The target is a RidA family protein from an unclassified Arthrobacter.

Target sequence: MQPRGPYSSAIHAGNVIYLSGQGGLDSAGQVVTGGIAAETTQTLANIEANLKACGAGLGDLVNATCFLTDIGDLDAFNSAWRDYFGEVRSPARTTVAVASLPFGLNLEISCQAALEQP

Starting minibinder: ENLQLVVKGDKIEVRDSNGKVIKSRDLSEKQLKKLRDFAKENPILKQKSDVSFATLYGNVLIALLRLKDGTRIRLVFDFDDDDVDIKIYVYKP

In silico complex, binder last:
């Protein structure tokens, strides 16, 4: 997947993978409709797909920084996150509200994964 | 929305509730065999389900399924040139 600007989609630093910020953009590059629950599901699926391309999986996430444009969305965001992860261990997580996000997004997630060393 | 995930001929397709193909991917003979073998090995996939979400992102297809009893399933297909790795995650209600 090509990045949408002058940055790498993923960087390997030793056993750690740094993903670029991901949002609820569908395969056509459009922000999905359906509110923050839909954006959360699409964002997490995009993260999982990028992780798979790097030889990692959702369970390898160690940290996530989550940016919302409306902190009032926190409960719906958490519910959709829980539904997506299920029994998979969630990373350490920070969630904050920001004034705006690019492309009209209402959620963006920056995250890192750590691969198991031999 | 009610999506469908269908393997037809040499393609895997995401279709809308009317059967219109939204996204598709060509499958090699090896990929087809692996998909069929995976379905046989995972009889839970034979139960009637609604596809609540599907996305194709590069070579990765992710589908979320919901069974009538509330069980949720996440399928992750990682396609290679002529191979595919498939993971299934089952979330009991």
């Amino acid at each position: 997947m090509q990045p949408r600007g002058p940055y790498s989609s993923a960087i390997h630093a030793g056993n750690v993978i740094y993903l670029s910020g991901q949002g609820g953009l569908d395969s056509a590059g459009q922000v999905v409709t359906g509110g923050i629950a839909a954006e959360t599901t699409q964002t997490l699926a995009n993260i999982e797909a990028n992780l798979k391309a790097c030889g990692a999986g959702l369970g390898d996430l160690v940290n996530a920084t989550c940016f919302l444009t409306d902190i009032g969305d926190l409960d719906a965001f958490n519910s959709a996150w829980r539904d997506y992860f299920g029994e998979v261990r969630s990373p350490a997580r920070t969630t904050v509200a920001v004034a705006s996000l690019p492309f009209g997004l209402n959620l963006e997630i920056s995250c890192q994964a750590a691969l198991e060393q031999p | 929305e009610n999506l469908q995930l269908v393997v037809k001929g040499d393609k895997i397709e995401v279709r809308d509730s009317n059967g219109k193909v939204i996204k598709s991917r060509d499958l090699s003979e090896k990929q087809l065999k692996k998909l069929r073998d995976f379905a046989k090995e995972n009889p839970i996939l034979k139960q009637k389900s609604d596809v609540s979400f599907a996305t194709l992102y590069g070579n990765v297809l992710i589908a979320l399924l919901r069974l009538k009893d509330g069980t949720r399933i996440r399928l992750v297909f990682d396609f290679d040139d002529d191979d595919v790795d498939i993971k299934i995650y089952v979330y009991k209600p």

Every structure and outcome here is a computed prediction, not a laboratory measurement.

## Mutant 1: positions 53, 55 and 57

The swaps Phe53→Tyr, Thr55→Ala and Tyr57→Asn all fall on the binder's strand 4. In the starting design, our current lead, Phe53 rests against target Thr41, Gln42 and Ala45, Thr55 hydrogen-bonds to target Gln42, and Tyr57 touches target Met1, Asn46 and Ala49.

For this mutant, the predicted strength of binding shrinks sharply. The binder can no longer be placed reliably on the target. Disturbing a whole row of contacts probably unseats the strand, though no single swap can be blamed.

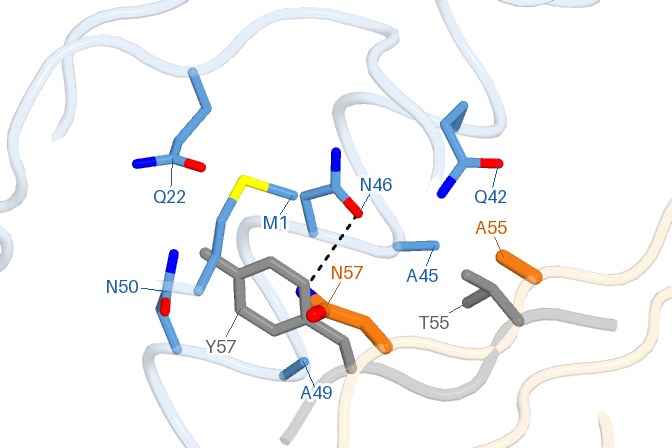
Tyr57→Asn and Thr55→Ala near target Met1, Gln42, Asn46 and Ala49, with old side chains gray, new ones orange and target residues blue. Only one of the repeated predictions is pictured each time, with dashes for its possible hydrogen bonds; the discussion ignores those that don't recur across predictions.

## Mutant 2: positions 60, 64 and 89

Val60→Met and Leu64→Glu on strand 5 come with Tyr89→Val on strand 7. The old residues touch target Ala49, Tyr84 and Val88, respectively.

Following these swaps, the binder is expected to hold the target far less tightly, and no dependable docking emerges. Extra length at 60, a charge in a nonpolar contact at 64 and lost reach at 89 could each contribute.

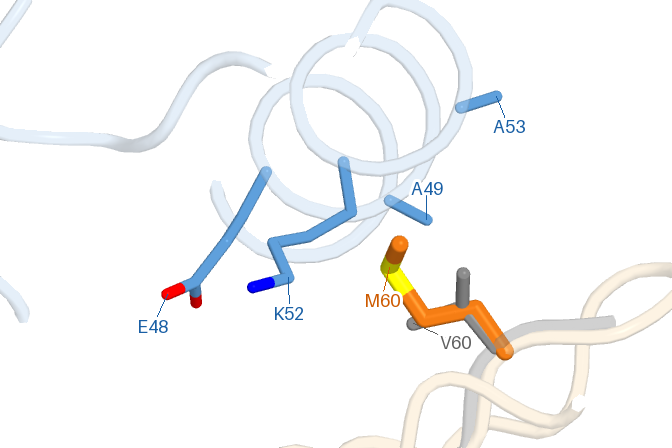
Val60→Met overlaid on the current lead's pose, near target Ala49, Lys52 and Ala53.

## Mutant 3: positions 53, 76 and 89

Phe53→Thr removes the ring lying against target Thr41, Gln42 and Ala45. Val76→Arg, on strand 6, changes a contact with target Lys52, and Tyr89→Ile changes one with target Val88.

Against the current lead, predicted binding gives a large advantage to the lead. The mutant's position is uncertain. Arginine may repel the lysine, and both lost rings may matter too.

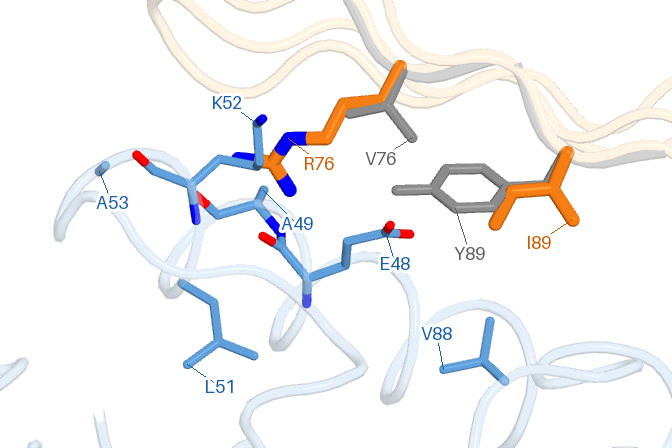
Val76→Arg and Tyr89→Ile overlaid on the current lead's pose, near target Glu48, Lys52 and Val88.

## Mutant 4: position 65

Leu65→Met alters a strand 5 residue with no lasting target contact.

For this mutant, modelled binding weakens, and the docking becomes unreliable. Contacts do not explain this. Side chains alternate faces along a strand, so with binder Leu64 facing the target, Leu65 may support the fold from behind.

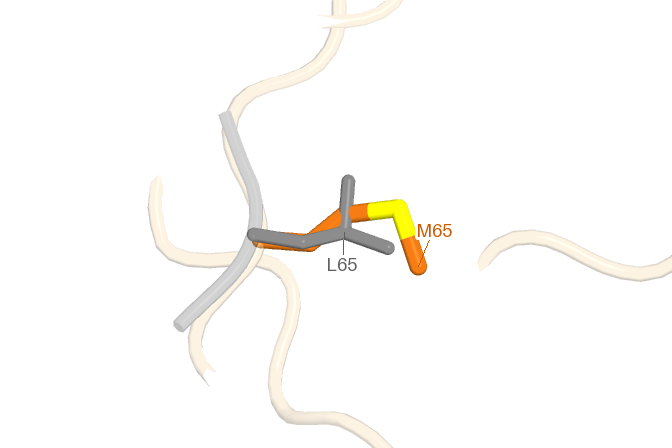
Leu65→Met, with no target residue close enough to draw.

## Mutant 5: positions 58 and 62

Gly58→Pro changes a loop residue without a regular target partner. Ile62→Leu, on strand 5, changes one nestled against target Ala45, Glu48 and Ala49.

Following this pair, the binder is predicted to bind much less tightly, with no clear placement. Proline may forbid a turn that glycine allows, or leucine's different branching may fit poorly over the alanines.

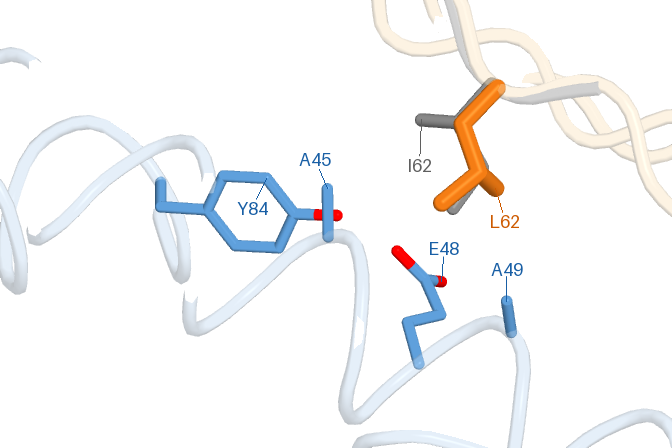
Ile62→Leu beside target Ala45, Glu48, Ala49 and Tyr84.

## Mutant 6: positions 58, 72 and 74

The loop swap Gly58→Ile accompanies Arg72→His and Arg74→Asn on strand 6. Gly58 has no consistent target contact, while Arg72 touches target Asp83 and hydrogen-bonds to its backbone. Arg74 forms a salt bridge with target Glu48, lies against target Tyr84 and hydrogen-bonds to that residue's backbone.

In computed binding, the current lead wins by a wide margin. No trustworthy complex appears, plausibly because the shorter side chains cannot reproduce the arginines' bonds, though the loop may also suffer.

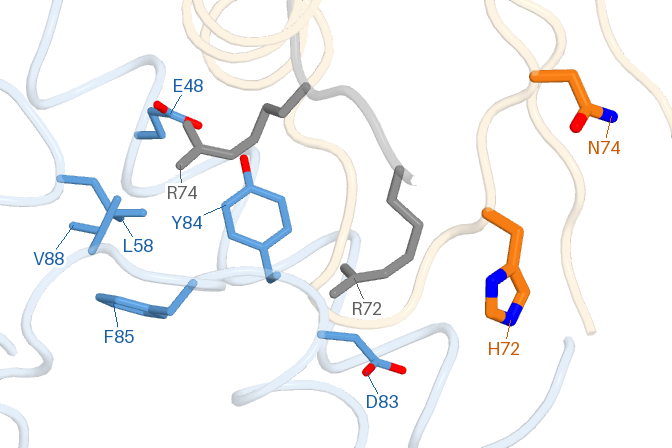
Arg74→Asn and Arg72→His overlaid on the current lead's pose, near target Glu48, Asp83 and Tyr84.

## Mutant 7: positions 27 and 57

Leu27→Ile is in a loop, at a position without sustained target contact. Tyr57→Met replaces the ring touching target Met1, Asn46 and Ala49.

For this mutant, the predicted strength of binding grows, and it becomes the current lead. Met57 keeps the same partners, Ile27 gains none, and binder Arg72 picks up a salt bridge with target Asp83. Flexible methionine may fit this patch more easily than a rigid ring, but an indirect effect of Ile27 cannot be excluded.

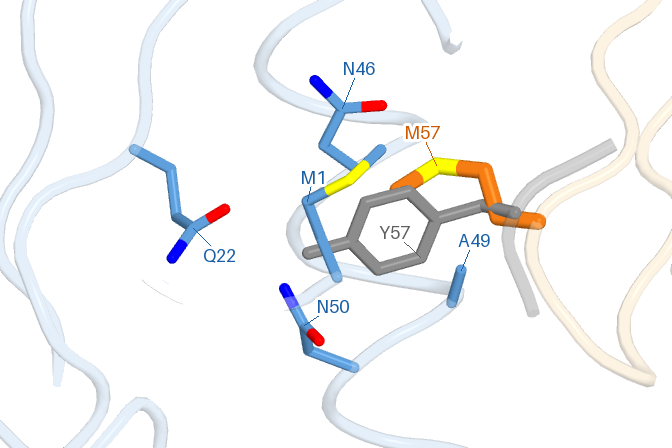
Tyr57→Met beside target Met1, Asn46 and Ala49.

## Mutant 8: position 91

Tyr91→Asn shortens a strand 7 residue that hydrogen-bonds to the backbone of target Tyr84 and leans on target Phe85 and Gly86.

Following this swap, the binder is expected to bind more tightly, so Asn91 joins the current lead. It touches only target Gly86. Lost contacts do not explain a gain; perhaps the bulky ring keeps the rest of the sheet from settling.

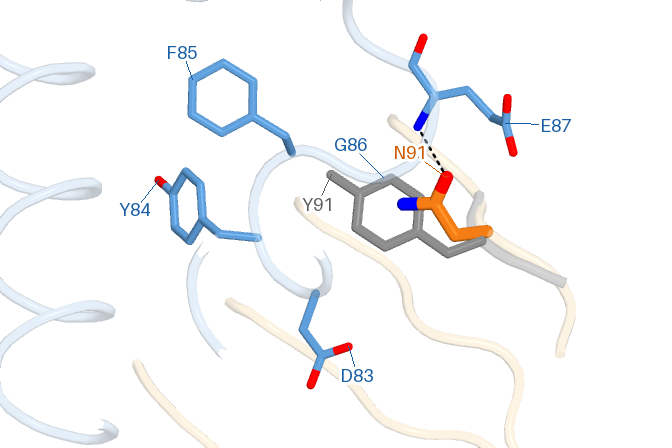
Tyr91→Asn beside target Tyr84, Phe85 and Gly86.

## Mutant 9: positions 3 and 29

Leu3→Lys on strand 1 and Glu29→Asp on helix 1 change residues that do not regularly meet the target.

Against the current lead, predicted binding is about a tie, and neither swap is kept. The new residues also stay out of the interface, which probably explains the indifference.

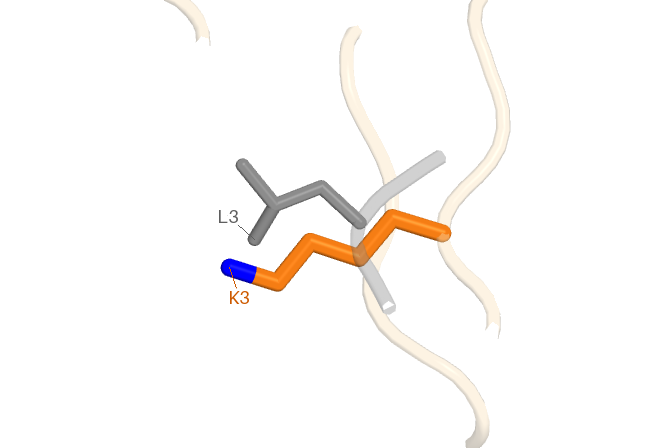
Leu3→Lys, with the old binder overlaid on the new pose and no target residue nearby.

## Mutant 10: positions 17, 22 and 52

The binder takes Ser17→Glu in a loop, Ile22→Val on strand 3 and Ser52→Thr on strand 4. None of the old residues maintains a target contact.

For this mutant, modelled binding strength persists at about the same level, and the current lead stands. The replacements find no partners either, and the fold apparently tolerates them.

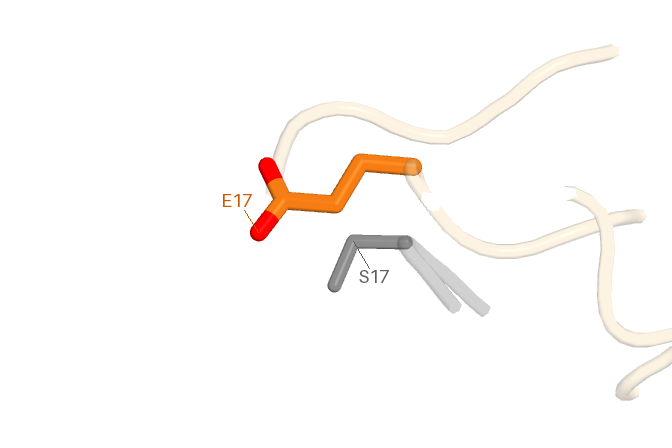
Ser17→Glu, with the old binder overlaid on the new pose and no target residue in range.

## Mutant 11: position 60

Val60→Asn changes the strand 5 side chain that sits against target Ala49.

Following this swap, the binder is predicted to bind far less tightly and has no well-defined docking. Alanine's methyl group offers an amide no hydrogen bond, so this spot probably prefers a compact nonpolar residue. That fits mutant 2, although its longer methionine comes with other swaps.

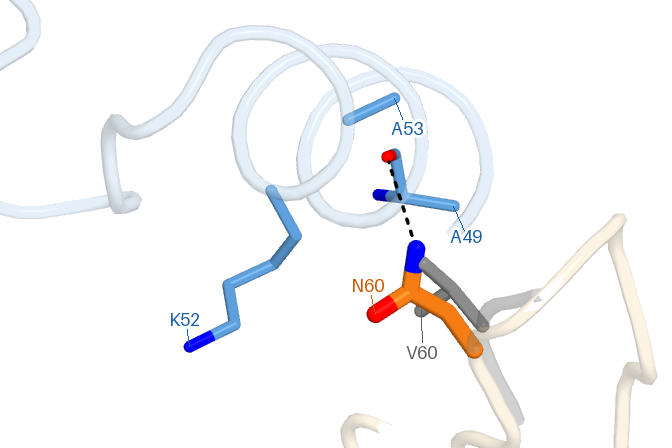
Val60→Asn beside target Ala49, Lys52 and Ala53.

## Mutant 12: tyrosine at 53

Phe53→Tyr, now alone, adds a hydroxyl to the ring touching target Thr41, Gln42 and Ala45.

In predicted binding, the advantage goes heavily to the current lead. The mutant cannot be positioned with confidence. The hydroxyl may lack room, or may be shielded from water without a bonding partner. This swap could be enough to account for mutant 1.

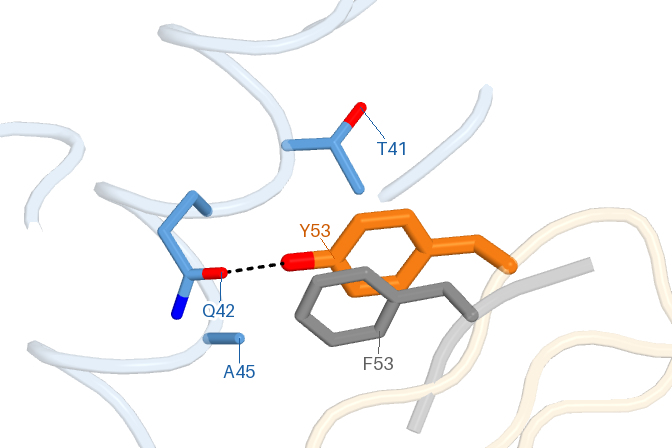
Phe53→Tyr beside target Thr41, Gln42 and Ala45.

## Mutant 13: glutamine at 53

Phe53→Gln puts a flexible amide where the ring meets target Thr41, Gln42 and Ala45.

For this mutant, computed binding strength drops steeply, again without a reliable placement. Tyrosine, glutamine and, in a combined mutant, threonine all fare badly here, suggesting a need for a broad, wholly nonpolar surface.

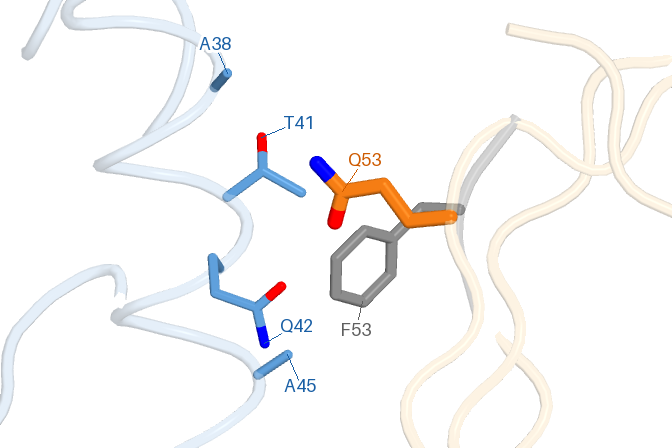
Phe53→Gln overlaid on the current lead's pose, near target Ala38, Thr41, Gln42 and Ala45.

## Mutant 14: positions 72 and 78

Arg72→Val and Asp78→Glu both lie on strand 6. In the current lead, Arg72 touches target Asp83 and Asp78 touches target Lys52.

Following these swaps, the binder is expected to bind much less tightly. Glu78 keeps the lysine contact and adds a salt bridge, but Val72 loses touch with the target. Removing a positive residue beside Asp83 may be the cost, though the swaps are not separated. A new salt bridge does not guarantee a better design.

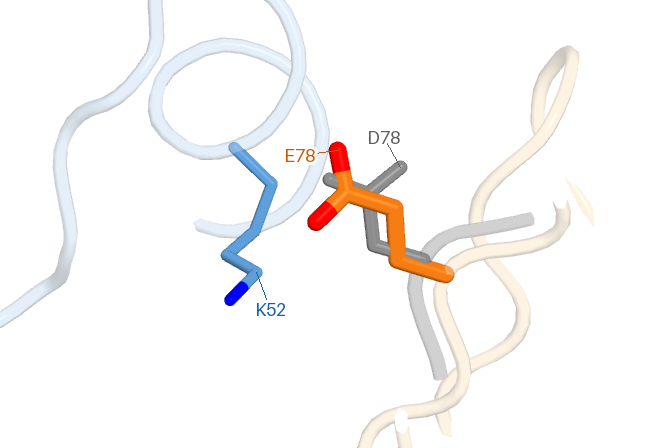
Asp78→Glu beside target Lys52.

## Mutant 15: positions 78 and 87

Asp78→Val on strand 6 is paired with Lys87→Glu on strand 7. Asp78 rests against target Lys52, which binder Lys87 only grazes.

Against the current lead, predicted binding favors the mutant, and both swaps are carried forward. Val78 keeps the contact, while binder Glu87 takes over the Lys52 salt bridge from binder Asp85, despite sitting near the like-charged target Glu48. The pair plausibly suits both parts of lysine: valine for its hydrocarbon stem, glutamate for its charged tip.

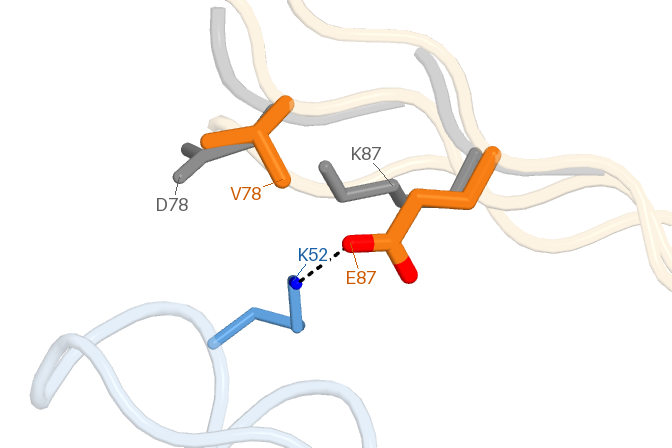
Lys87→Glu and Asp78→Val around target Lys52.

## Mutant 16: positions 3, 23 and 77

Leu3→Lys returns, with Lys23→Ile on strand 3 and Phe77→Ile on strand 6. Of the old residues, only Lys23 has a regular partner, hydrogen-bonding to target Ser27.

For this mutant, predicted binding strengthens, and all three swaps enter the current lead. None of the new residues stays in touch with the target, but binder Met57 now reaches target Ser27, and binder Glu87 is no longer close to target Glu48. A subtle resettling of the sheet may ease repulsion, though no one swap can take the credit.

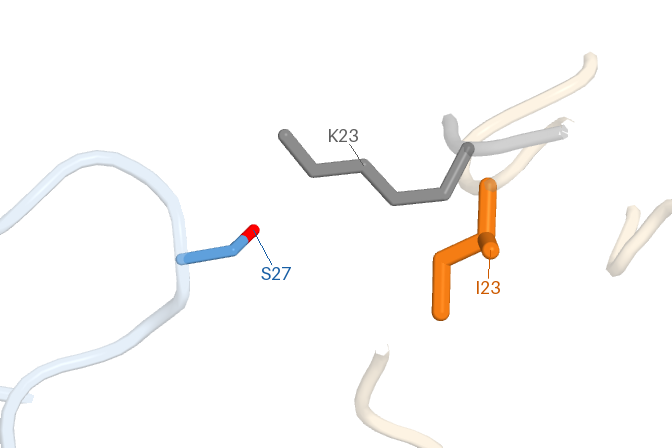
Lys23→Ile near target Ser27.

## Mutant 17: positions 76 and 89

Val76→Lys and Tyr89→Leu replace residues lying against target Lys52 and Val88, respectively.

Following this pair, the binder is modelled as binding far less tightly. Lys76 forms a salt bridge with target Glu48, while Leu89 merely brushes target Tyr84, Phe85 and Gly86. The binder shifts: its Phe53 leaves target Ala45 and picks up Val32 and Ala38, and its Met57 loses target Ser27 and Ala49. The new charge pair may pull the sheet out of register, or the missing ring may let it slide.

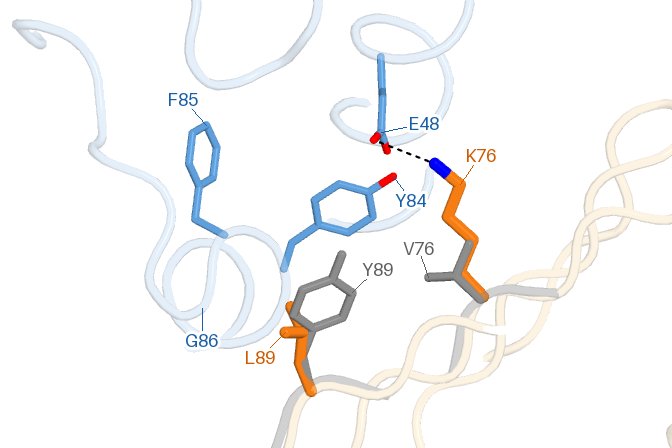
Tyr89→Leu and Val76→Lys near target Glu48, Tyr84, Phe85 and Gly86, with the old binder overlaid on the new pose.

## Mutant 18: positions 8 and 50

Lys8→Val in a loop and Asp50→Val on strand 4 remove binder charges that have no lasting target partner.

In computed binding, the mutant and the current lead roughly tie, so the lead stays. Neither valine engages the target. Binder Glu87 again approaches target Glu48, which suggests that this proximity is not decisive.

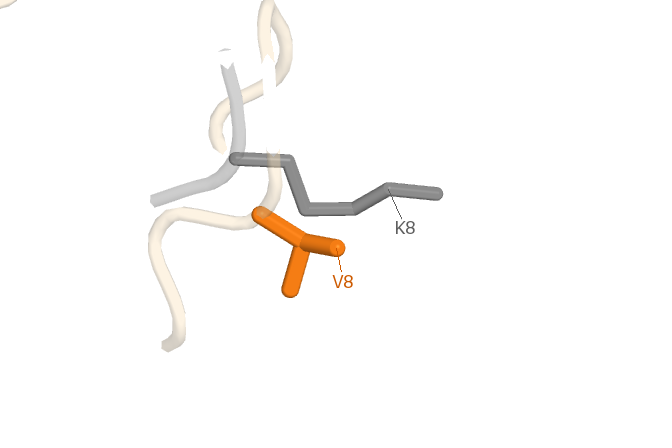
Lys8→Val, with no target residue near enough to show.

## Mutant 19: position 74

Arg74→Tyr replaces the strand 6 residue that pairs with target Glu48, lies along target Tyr84 and hydrogen-bonds to its backbone.

For this mutant, the predicted strength of binding shrinks greatly, leaving no convincing docking. Tyrosine offers surface but no positive charge, so it probably cannot link both partners as arginine does. The asparagine in mutant 6 also lacks that charge.

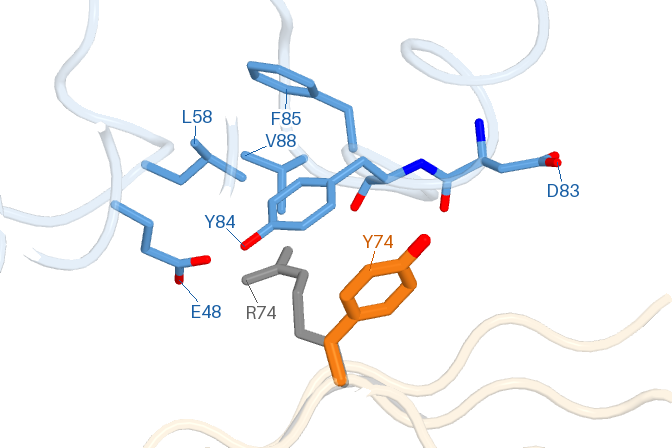
Arg74→Tyr among target Glu48, Leu58, Tyr84 and Phe85.

## The best design and what the target wants

The best design is mutant 16, whose predicted binding is far better than the starting design's and whose interface is modelled with confidence. It carries Leu3→Lys, Lys23→Ile, Leu27→Ile, Tyr57→Met, Phe77→Ile, Asp78→Val, Lys87→Glu and Tyr91→Asn.

Final sequence: ENKQLVVKGDKIEVRDSNGKVIISRDISEKQLKKLRDFAKENPILKQKSDVSFATLMGNVLIALLRLKDGTRIRLVIVFDDDDVDIEIYVNKP

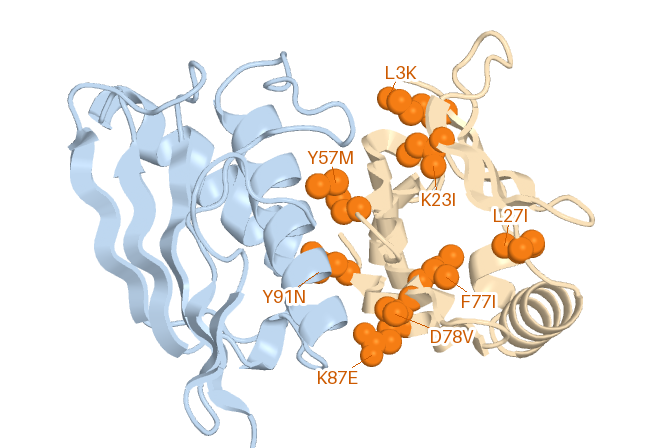
The final complex, with the target pale blue, the binder pale orange and side chains that differ from the start as orange spheres.

The predictions favor a sheet that lays nonpolar side chains along the target's helical stretch from Thr41 to Lys52. Binder Phe53 covers target Thr41, Gln42 and Ala45, while compact Val60 and Ile62 cover the area around target Ala49. Single swaps support keeping 53 and 60 nonpolar; the evidence for Ile62 comes from a paired swap. Alongside them, binder Thr55 hydrogen-bonds to target Gln42, and flexible Met57 reaches target Met1, Ser27 and Ala49.

The favored charges are precisely placed. Binder position 74 calls for arginine, linking target Glu48 and Tyr84, with binder Leu64 and Tyr89 adding surface against target Tyr84 and Val88. Target Lys52 appears best served by binder valines at 60, 76 and 78 and a glutamate at 87. At binder position 91, asparagine is preferred to the larger tyrosine.

The predictions argue against polar groups at binder positions 53 and 60, against replacing Arg74 and, less directly, against a positive charge at 76 or smaller residues at 72 and 89. Swaps outside the interface are often neutral, but Leu65 is best left alone. An added salt bridge seems worthwhile only when the surrounding contacts survive.